User: The target is CRISPR-associated endoribonuclease Cas2 from Lachnospiraceae.

Target sequence: MWVVLTYDVEAKKDRKALKICRRYLTHVQESVFEGDITEGKLNKLKIELQAVIDDKYDSVIIYEMNSSRTCRKESIGCYETADNII

Starting minibinder: LKELVKEFEEAMEEIRKKLAEPGSRPEKILRENRLVHKIFKYLLLKLAETASPEEQHKIKKASKYFDKQTEKLKKKIKKVIRRARRRARHHHH

In silico complex, binder last:
Amino acid sequence: MWVVLTYDVEAKKDRKALKICRRYLTHVQESVFEGDITEGKLNKLKIELQAVIDDKYDSVIIYEMNSSRTCRKESIGCYETADNII
Amino acid sequence: LKELVKEFEEAMEEIRKKLAEPGSRPEKILRENRLVHKIFKYLLLKLAETASPEEQHKIKKASKYFDKQTEKLKKKIKKVIRRARRRARHHHH
């Protein structure tokens, strides 16, 4: 599946969050990552980010797509409300 | 492009609903508004990579629309934050 991920974290966590995301996705803009990823690897990515993220101060949004141009697949009760984008 | 604008509008409406709910967390919602803006601006950029000049004009208009809508909602969220802080201090005249 194709995903686009962005985050807003405290400055001290930024390098850690970046290093985690770079292992799974391509860094395309400041705090924006995209790429093709398996569901299992996406779950692993989420777990690693949760270990760094404090829900009180930090936020992560993930949009999930079947392809970079045509995505209509969305998770029911999806993490951070990833709806169809394209 | 039309579908992307529709998705953006739905995301903005979800943020407005969250802000209106009892026990909302407006500081978190403010960050979500910023992230929605960032991700949709990125998606417009991707769409523009293969767009004709006519389509690029429409994409630029959509980009300005996204900027305006997120800024409008940002101000609304900040107002809620200020109101909540004032209530915590037992009303400040």
């Amino acid at each position: 599946m194709w995903v686009v991920l962005t985050y807003d974290v405290e400055a001290k966590k930024d390098r850690k969050a970046l290093k985690i995301c770079r292992r799974y996705l391509t860094h395309v803009q400041e705090s924006v990552f995209e790429g093709d990823i398996t569901e299992g690897k996406l779950n692993k990515l989420k777990i690693e980010l949760q270990a760094v993220i404090d829900d009180k101060y930090d936020s992560v949004i993930i949009y999930e797509m079947n392809s970079s141009r045509t995505c209509r697949k969305e998770s029911i009760g999806c993490y951070e409300t990833a709806d169809n984008i394209i | 492009l039309k579908e992307l604008v529709k998705e953006f509008e739905e995301a903005m409406e979800e943020i407005r609903k969250k802000l209106a709910e009892p026990g909302s967390r407006p500081e978190k919602i403010l960050r979500e508004n910023r992230l929605v803006h960032k991700i949709f601006k990125y998606l417009l950029l991707k769409l523009a990579e293969t767009a004709s000049p006519e389509e690029q004009h429409k994409i630029k208009k959509a980009s300005k629309y996204f900027d305006k809508q997120t800024e409008k909602l940002k101000k609304k969220i900040k107002k809620v934050i200020r109101r909540a802080r004032r209530r915590a201090r037992h009303h400040h005249h």

All structures and binding outcomes here are computed predictions, not measurements.

Does E32->S + L35->A + L43->F make this binder stickier to the target? On the binder's second helix, L35 lies against target T6, Y7, D8, S59 and I61, while E32 grazes target S59 and I61, and L43 grazes target V4.

Expert: Yes, it is predicted to be far stickier, and becomes the running best. The binder shifts: S32 hydrogen-bonds to target S59, A35 rests on target I61, and F43 covers target V4, Y63 and M65. Smaller side chains may let the helix settle while phenylalanine fills a hydrophobic patch, though no swap can be credited alone.

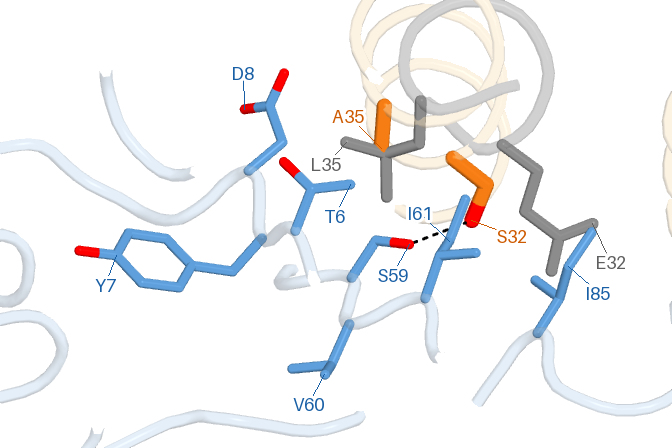
L35->A and E32->S near target T6, S59 and I61, with old side chains gray, new ones orange and target residues blue. Each close-up shows one of several predicted models, with close polar atoms joined by dashes; only those that persist from model to model count as bonds in the text.

User: What does E7->R + Y42->I + L47->W do to affinity? Binder E7, on the first helix, touches target Y79. Y42 contacts target V4, V28, Q29 and V32 and hydrogen-bonds to target E34, while L47 brushes target I76.

Expert: It sharply reduces predicted affinity, so the swaps are dropped. The binder sits differently, with R7 on target C71, I42 on target W2 and V28, and W47 on target M65. Losing tyrosine's broad ring and hydrogen bond may remove an anchor.

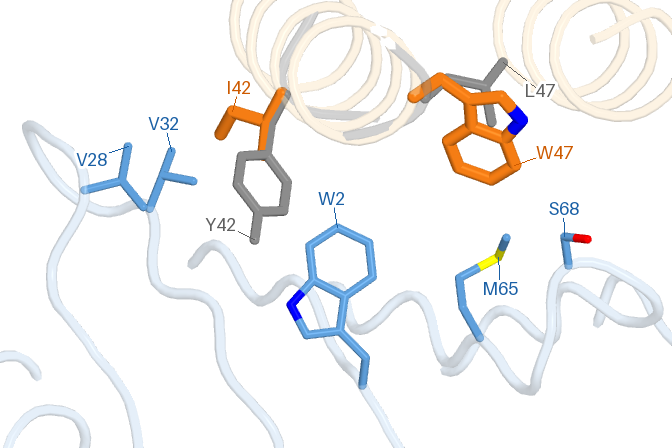
Y42->I and L47->W near target W2, V28 and M65, with the old binder laid onto the new pose.

User: Evaluate A35->V + V36->Y + K38->P + F43->Y: better binder, worse binder, or equivalent? Binder A35 and V36 touch target I61, K38 meets target V32 and the Y7 backbone, and F43 covers the hydrophobic patch.

Expert: A much worse binder in the prediction, and it is discarded. No reliable placement emerges, so contacts cannot explain it. Proline may disrupt the second helix, and the larger side chains may crowd the interface.

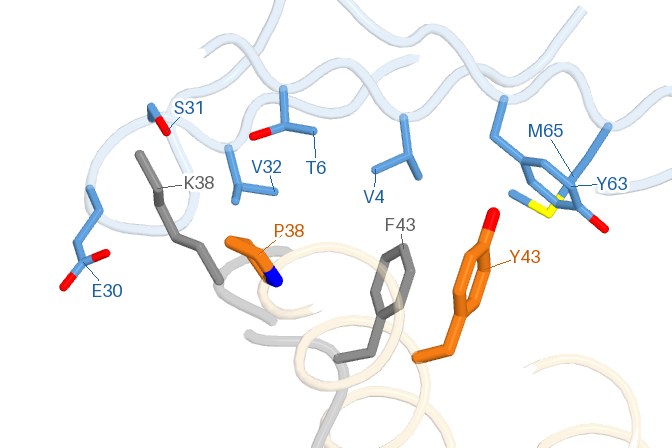
F43->Y and K38->P near target V4, V32, Y63 and M65.

User: Does E3->Q + R31->L + F40->R outperform the running best at binding? Binder E3 skims target G77, and F40 leans on target Y63. R31 forms a salt bridge with target D8 and hydrogen-bonds to the target backbone at V9 and Y57.

Expert: No, it is predicted to underperform badly and is set aside. Its position on the target is uncertain. Plausibly, leucine cannot replace arginine's polar network, and a charge at 40 suits the aromatic surface poorly.

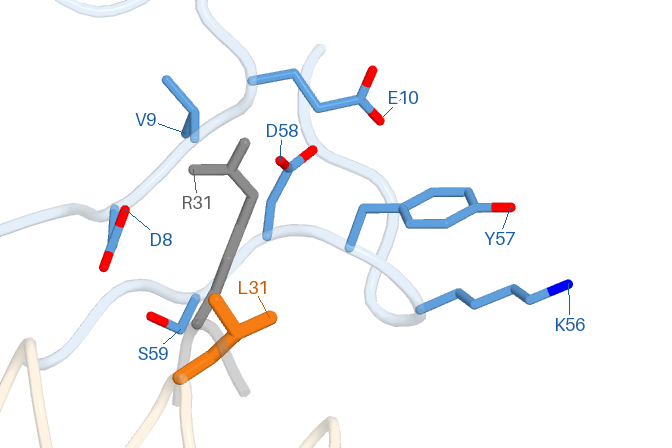
R31->L near target D8, V9, E10 and Y57.

User: Does K18->Q + K38->R + L47->K make the binder stickier? Binder K18 has no stable contact, K38 touches target V32 and bonds to the Y7 backbone, and L47 brushes target I76.

Expert: Yes, it is modelled as stickier and becomes the running best. R38 keeps those contacts, touches target S31, hydrogen-bonds to target T6 and pairs with target D8. Q18 and K47 only graze target I85 and E74, respectively. The richer polar network may help, but arginine's contribution is not isolated.

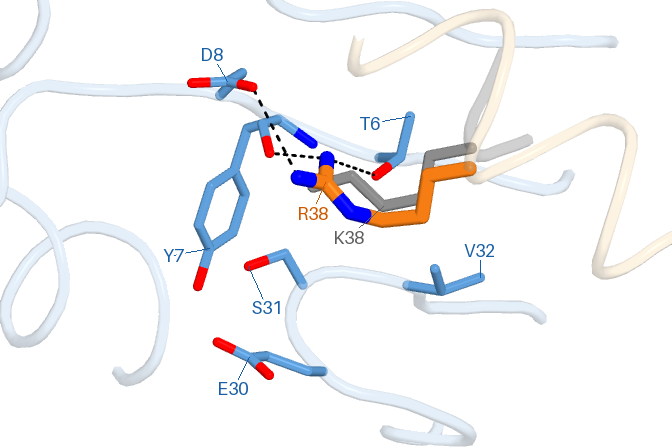
K38->R near target T6, Y7, D8 and V32.

User: What does A35->T + F40->A + K47->L + K68->R do to affinity? Binder A35 and F40 rest on target I61 and Y63, K47 grazes target E74, and K68, on the third helix, has no lasting contact.

Expert: It greatly reduces computed affinity, so the running best stands. The binder shifts, T35 meets target Y79, and the other new residues find no steady partner. Removing the ring at 40 while enlarging 35 may unseat the helix.

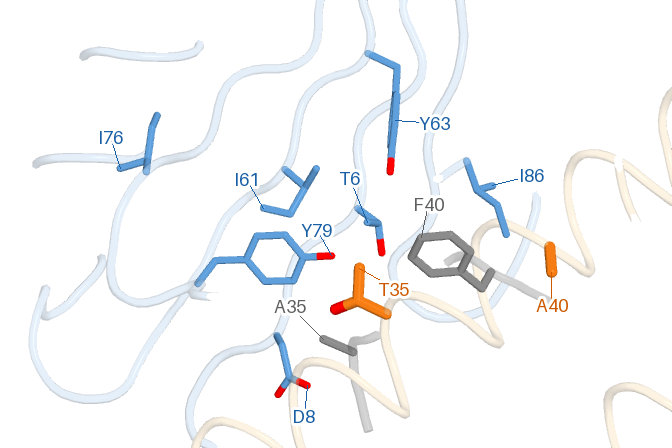
A35->T and F40->A near target I61, Y63 and Y79.

User: Is E3->A + E13->A + I39->T + K46->Q a better, worse or equivalent binder? Of these binder residues, only I39 holds steady contacts, with target V4, T6 and Y63.

Expert: A better binder, by prediction, and all four swaps carry forward. T39 stays against target Y63 and hydrogen-bonds to target T6, which binder R38 stops bonding to. Q46 skims target E34, R72 and K73, and neither alanine engages. Threonine may suit this partly polar spot, though the other swaps could contribute.

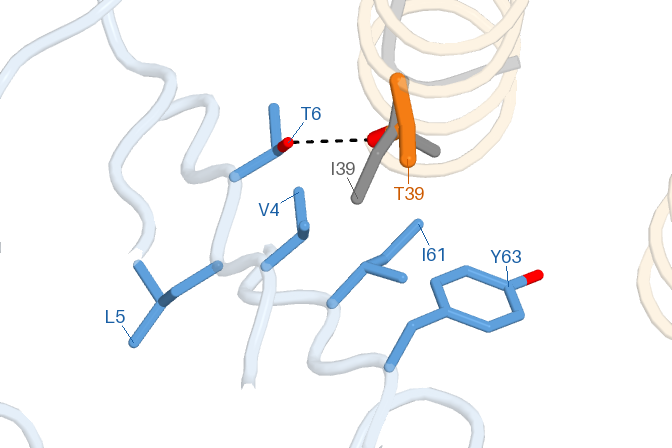
I39->T near target V4, T6 and Y63.

User: Does A35->Q + F43->L + K47->L + E49->K outperform the running best? Binder A35 touches target I61, and F43 covers the hydrophobic patch. K47 now bonds to the backbone of target K73, with which E49 forms a salt bridge.

Expert: No, its predicted binding falls far short, with no dependable pose, and it is dropped. Glutamine may crowd position 35, leucine may underfill the patch, and K49 could repel target K73.

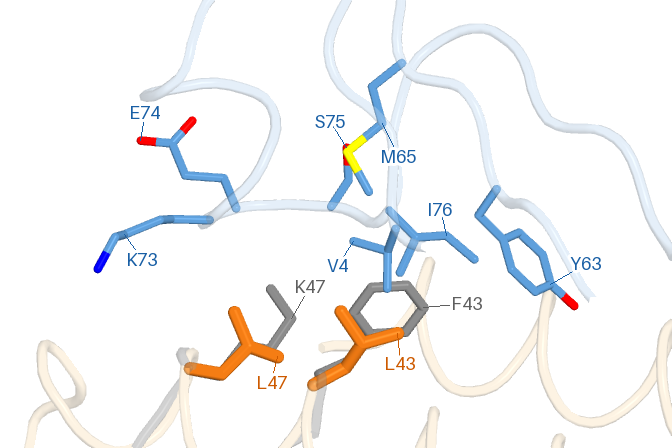
F43->L and K47->L near target Y63, M65 and K73, with the variant laid onto the earlier pose.

User: Does R38->K + K47->E + Y65->R make the binder stickier? Binder R38 engages target T6, Y7, D8 and V32, K47 bonds to the target K73 backbone, and Y65 has no steady partner.

Expert: No, it is predicted to be about equally sticky, so the running best stays. K38 keeps the bond to target Y7 and the salt bridge with target D8, E47 brushes target I76, and R65 remains unengaged. This suggests that either positive residue can serve at 38, and that the bond from 47 is dispensable.

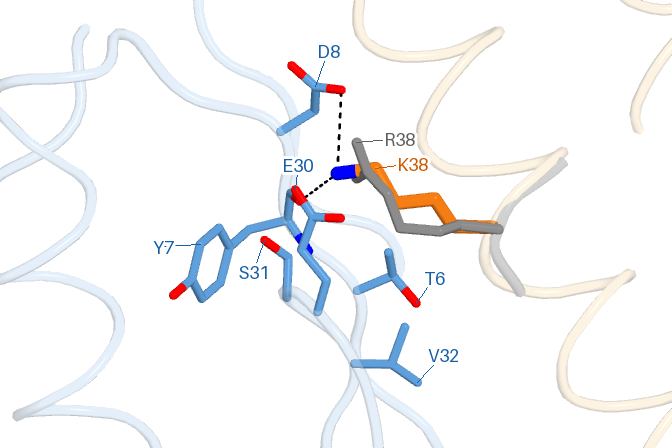
R38->K near target T6, Y7 and D8.

User: What does E27->K + R31->Q + A35->L + F43->D do to affinity? Binder E27 touches target Y57, R31 engages target D8, V9, E10 and Y57, A35 meets target I61, and F43 covers the hydrophobic patch.

Expert: Expected affinity drops steeply, and the design is discarded. It has no clear placement, but aspartate would put a charge on a hydrophobic surface, glutamine cannot form the salt bridge, and leucine restores bulk at 35.

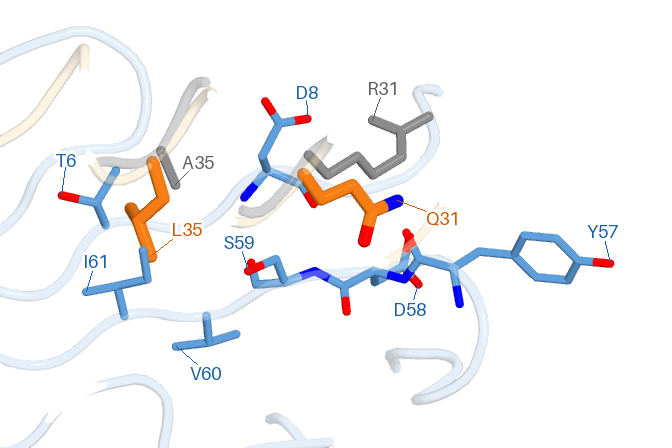
R31->Q and A35->L near target D8, Y57 and I61, with the variant laid onto the earlier pose.

User: Evaluate K28->Q + F40->Y + E49->V: better, worse or equivalent? Binder K28 contacts target K56, Y57 and the D58 backbone, F40 leans on target Y63, and E49 pairs with target K73.

Expert: A far worse predicted binder, so it is not kept. Q28 and Y40 retain their contacts and add hydrogen bonds to the target's D55 backbone and Y63, respectively. However, the salt bridges from binder 49 to target K73 and binder R25 to target D55 vanish, as does R31's bond to target Y57. Those losses may outweigh the gains.

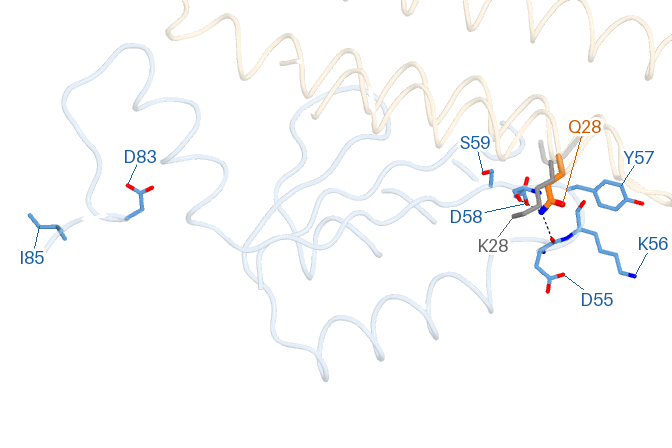
K28->Q near target D55, K56, Y57 and D58.

User: Does R31->F + R38->Y + E49->D outperform the running best? Binder R31 and R38 both bond to target D8 and the nearby backbone, while E49 pairs with target K73.

Expert: No, it underperforms heavily in the prediction and is dropped, with no trustworthy pose. Aromatic rings probably cannot replace the positive charges around target D8, and aspartate may be too short to reach target K73.

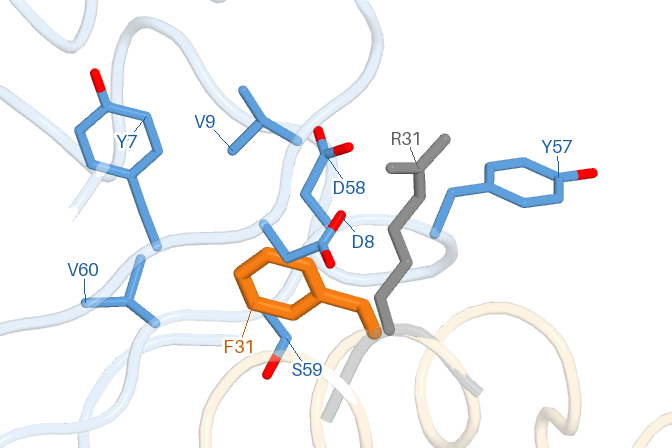
R31->F near target D8, V9 and Y57, with the variant laid onto the earlier pose.

User: Does A11->K + R34->E + F40->Q + F43->V make the binder stickier? Binder A11 grazes target Y63, both phenylalanines press against that ring, and R34 pairs with target D8.

Expert: No, it is modelled as far less sticky, leaving the running best unchanged. Its placement is unresolved. Glutamate could repel target D8, and losing both rings likely strips away hydrophobic contact.

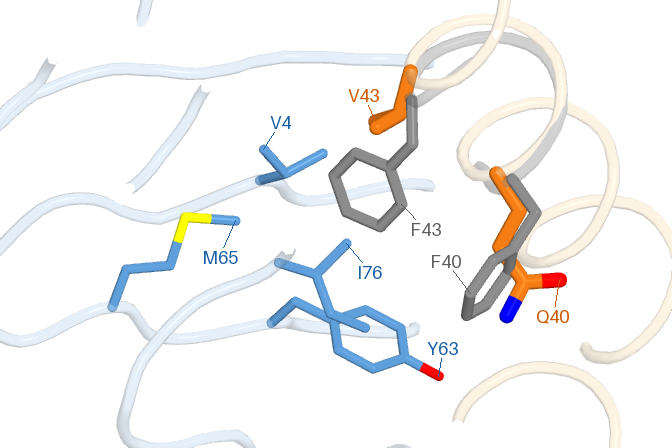
F43->V and F40->Q near target V4, Y63 and M65, with the variant laid onto the earlier pose.

User: What does E7->D + F40->I + K47->Y do to affinity? Binder E7 now rests on target I76, F40 touches target Y63, and K47 bonds to the target K73 backbone.

Expert: It strongly reduces predicted affinity and is set aside. D7 meets target Y79, I40 has no stable contact, and Y47 only skims target K73. Binder F8 now reaches target Y63, but may not compensate for the missing ring at 40.

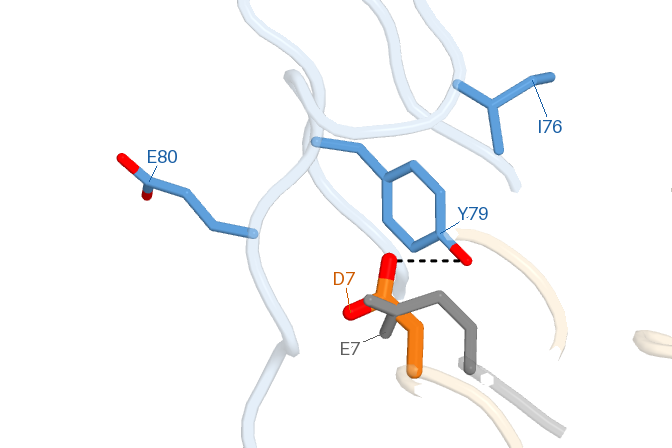
E7->D near target I76, Y79 and E80.

User: Is A13->E + N33->L + V36->I + K68->T better, worse or equivalent? Of these binder residues, only V36 has a steady partner, target I61.

Expert: Equivalent in predicted binding, so the running best holds. I36 still touches target I61, binder A35 gains contact with target T6, and the other swapped positions stay unengaged. Position 36 appears to tolerate a slightly larger aliphatic side chain.

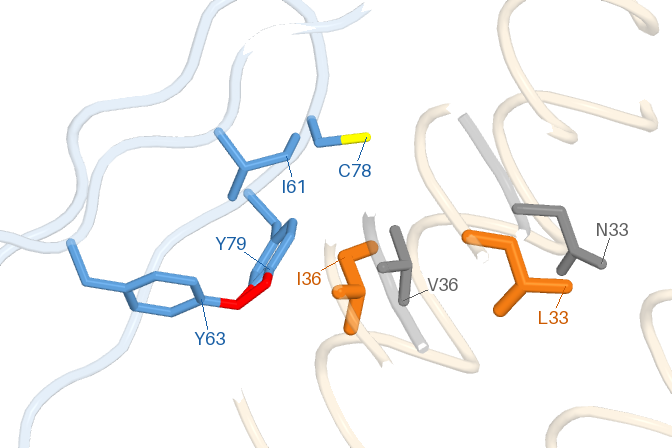
V36->I and N33->L near target I61, Y63 and Y79.

User: Does A11->R + E27->D + F43->V outperform the running best? Binder A11 grazes target Y63, E27 touches target Y57, and F43 covers target V4, Y63 and M65.

Expert: No, it is predicted to bind far more weakly, lacks a reliable pose, and is dropped. Valine probably cannot span the patch, although a bulky arginine at 11 could also interfere.

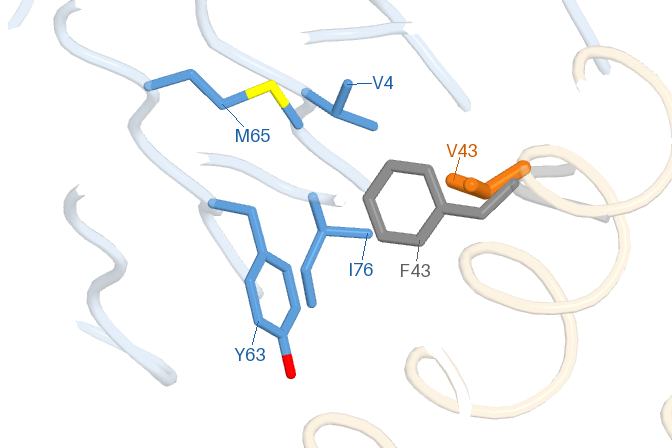
F43->V near target V4, Y63 and M65, with the variant laid onto the earlier pose.

User: Which design is best overall?

Expert: The one carrying E3->A + E13->A + K18->Q + E32->S + L35->A + K38->R + I39->T + L43->F + K46->Q + L47->K, which is predicted to bind far better than the start.

Its sequence: LKALVKEFEEAMAEIRKQLAEPGSRPEKILRSNRAVHRTFKYFLLQKAETASPEEQHKIKKASKYFDKQTEKLKKKIKKVIRRARRRARHHHH

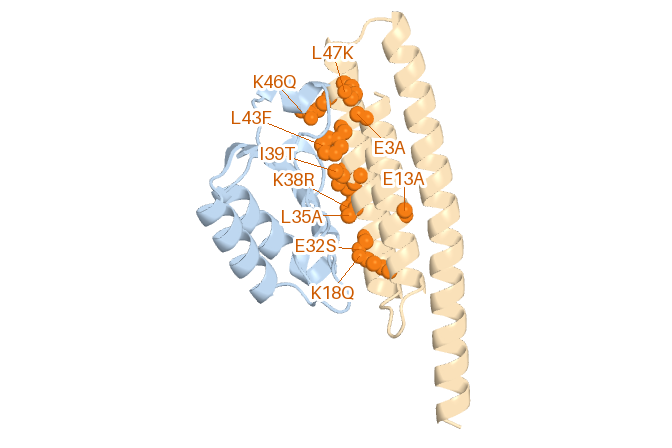
The final complex, with the target pale blue, the binder pale orange and side chains that differ from the start as orange spheres.

User: What does this target want from a binder?

Expert: The predictions favor an interface carried by the binder's second helix, though grouped swaps make each preference an inference. Positive side chains surround target D8: arginine at 31 and 34, and arginine or lysine at 38. Small hydroxyl-bearing residues at 32 and 39 bond to target S59 and T6. Alanine at 35 and valine or isoleucine at 36 fit against target I61.

Phenylalanines at 40 and 43 cover the patch around target Y63, tyrosine at 42 bonds to target E34, and glutamate at 49 pairs with target K73. The predictions disfavor enlarging 35, replacing either phenylalanine even with tyrosine, removing positive charge near target D8, or putting proline in this helix.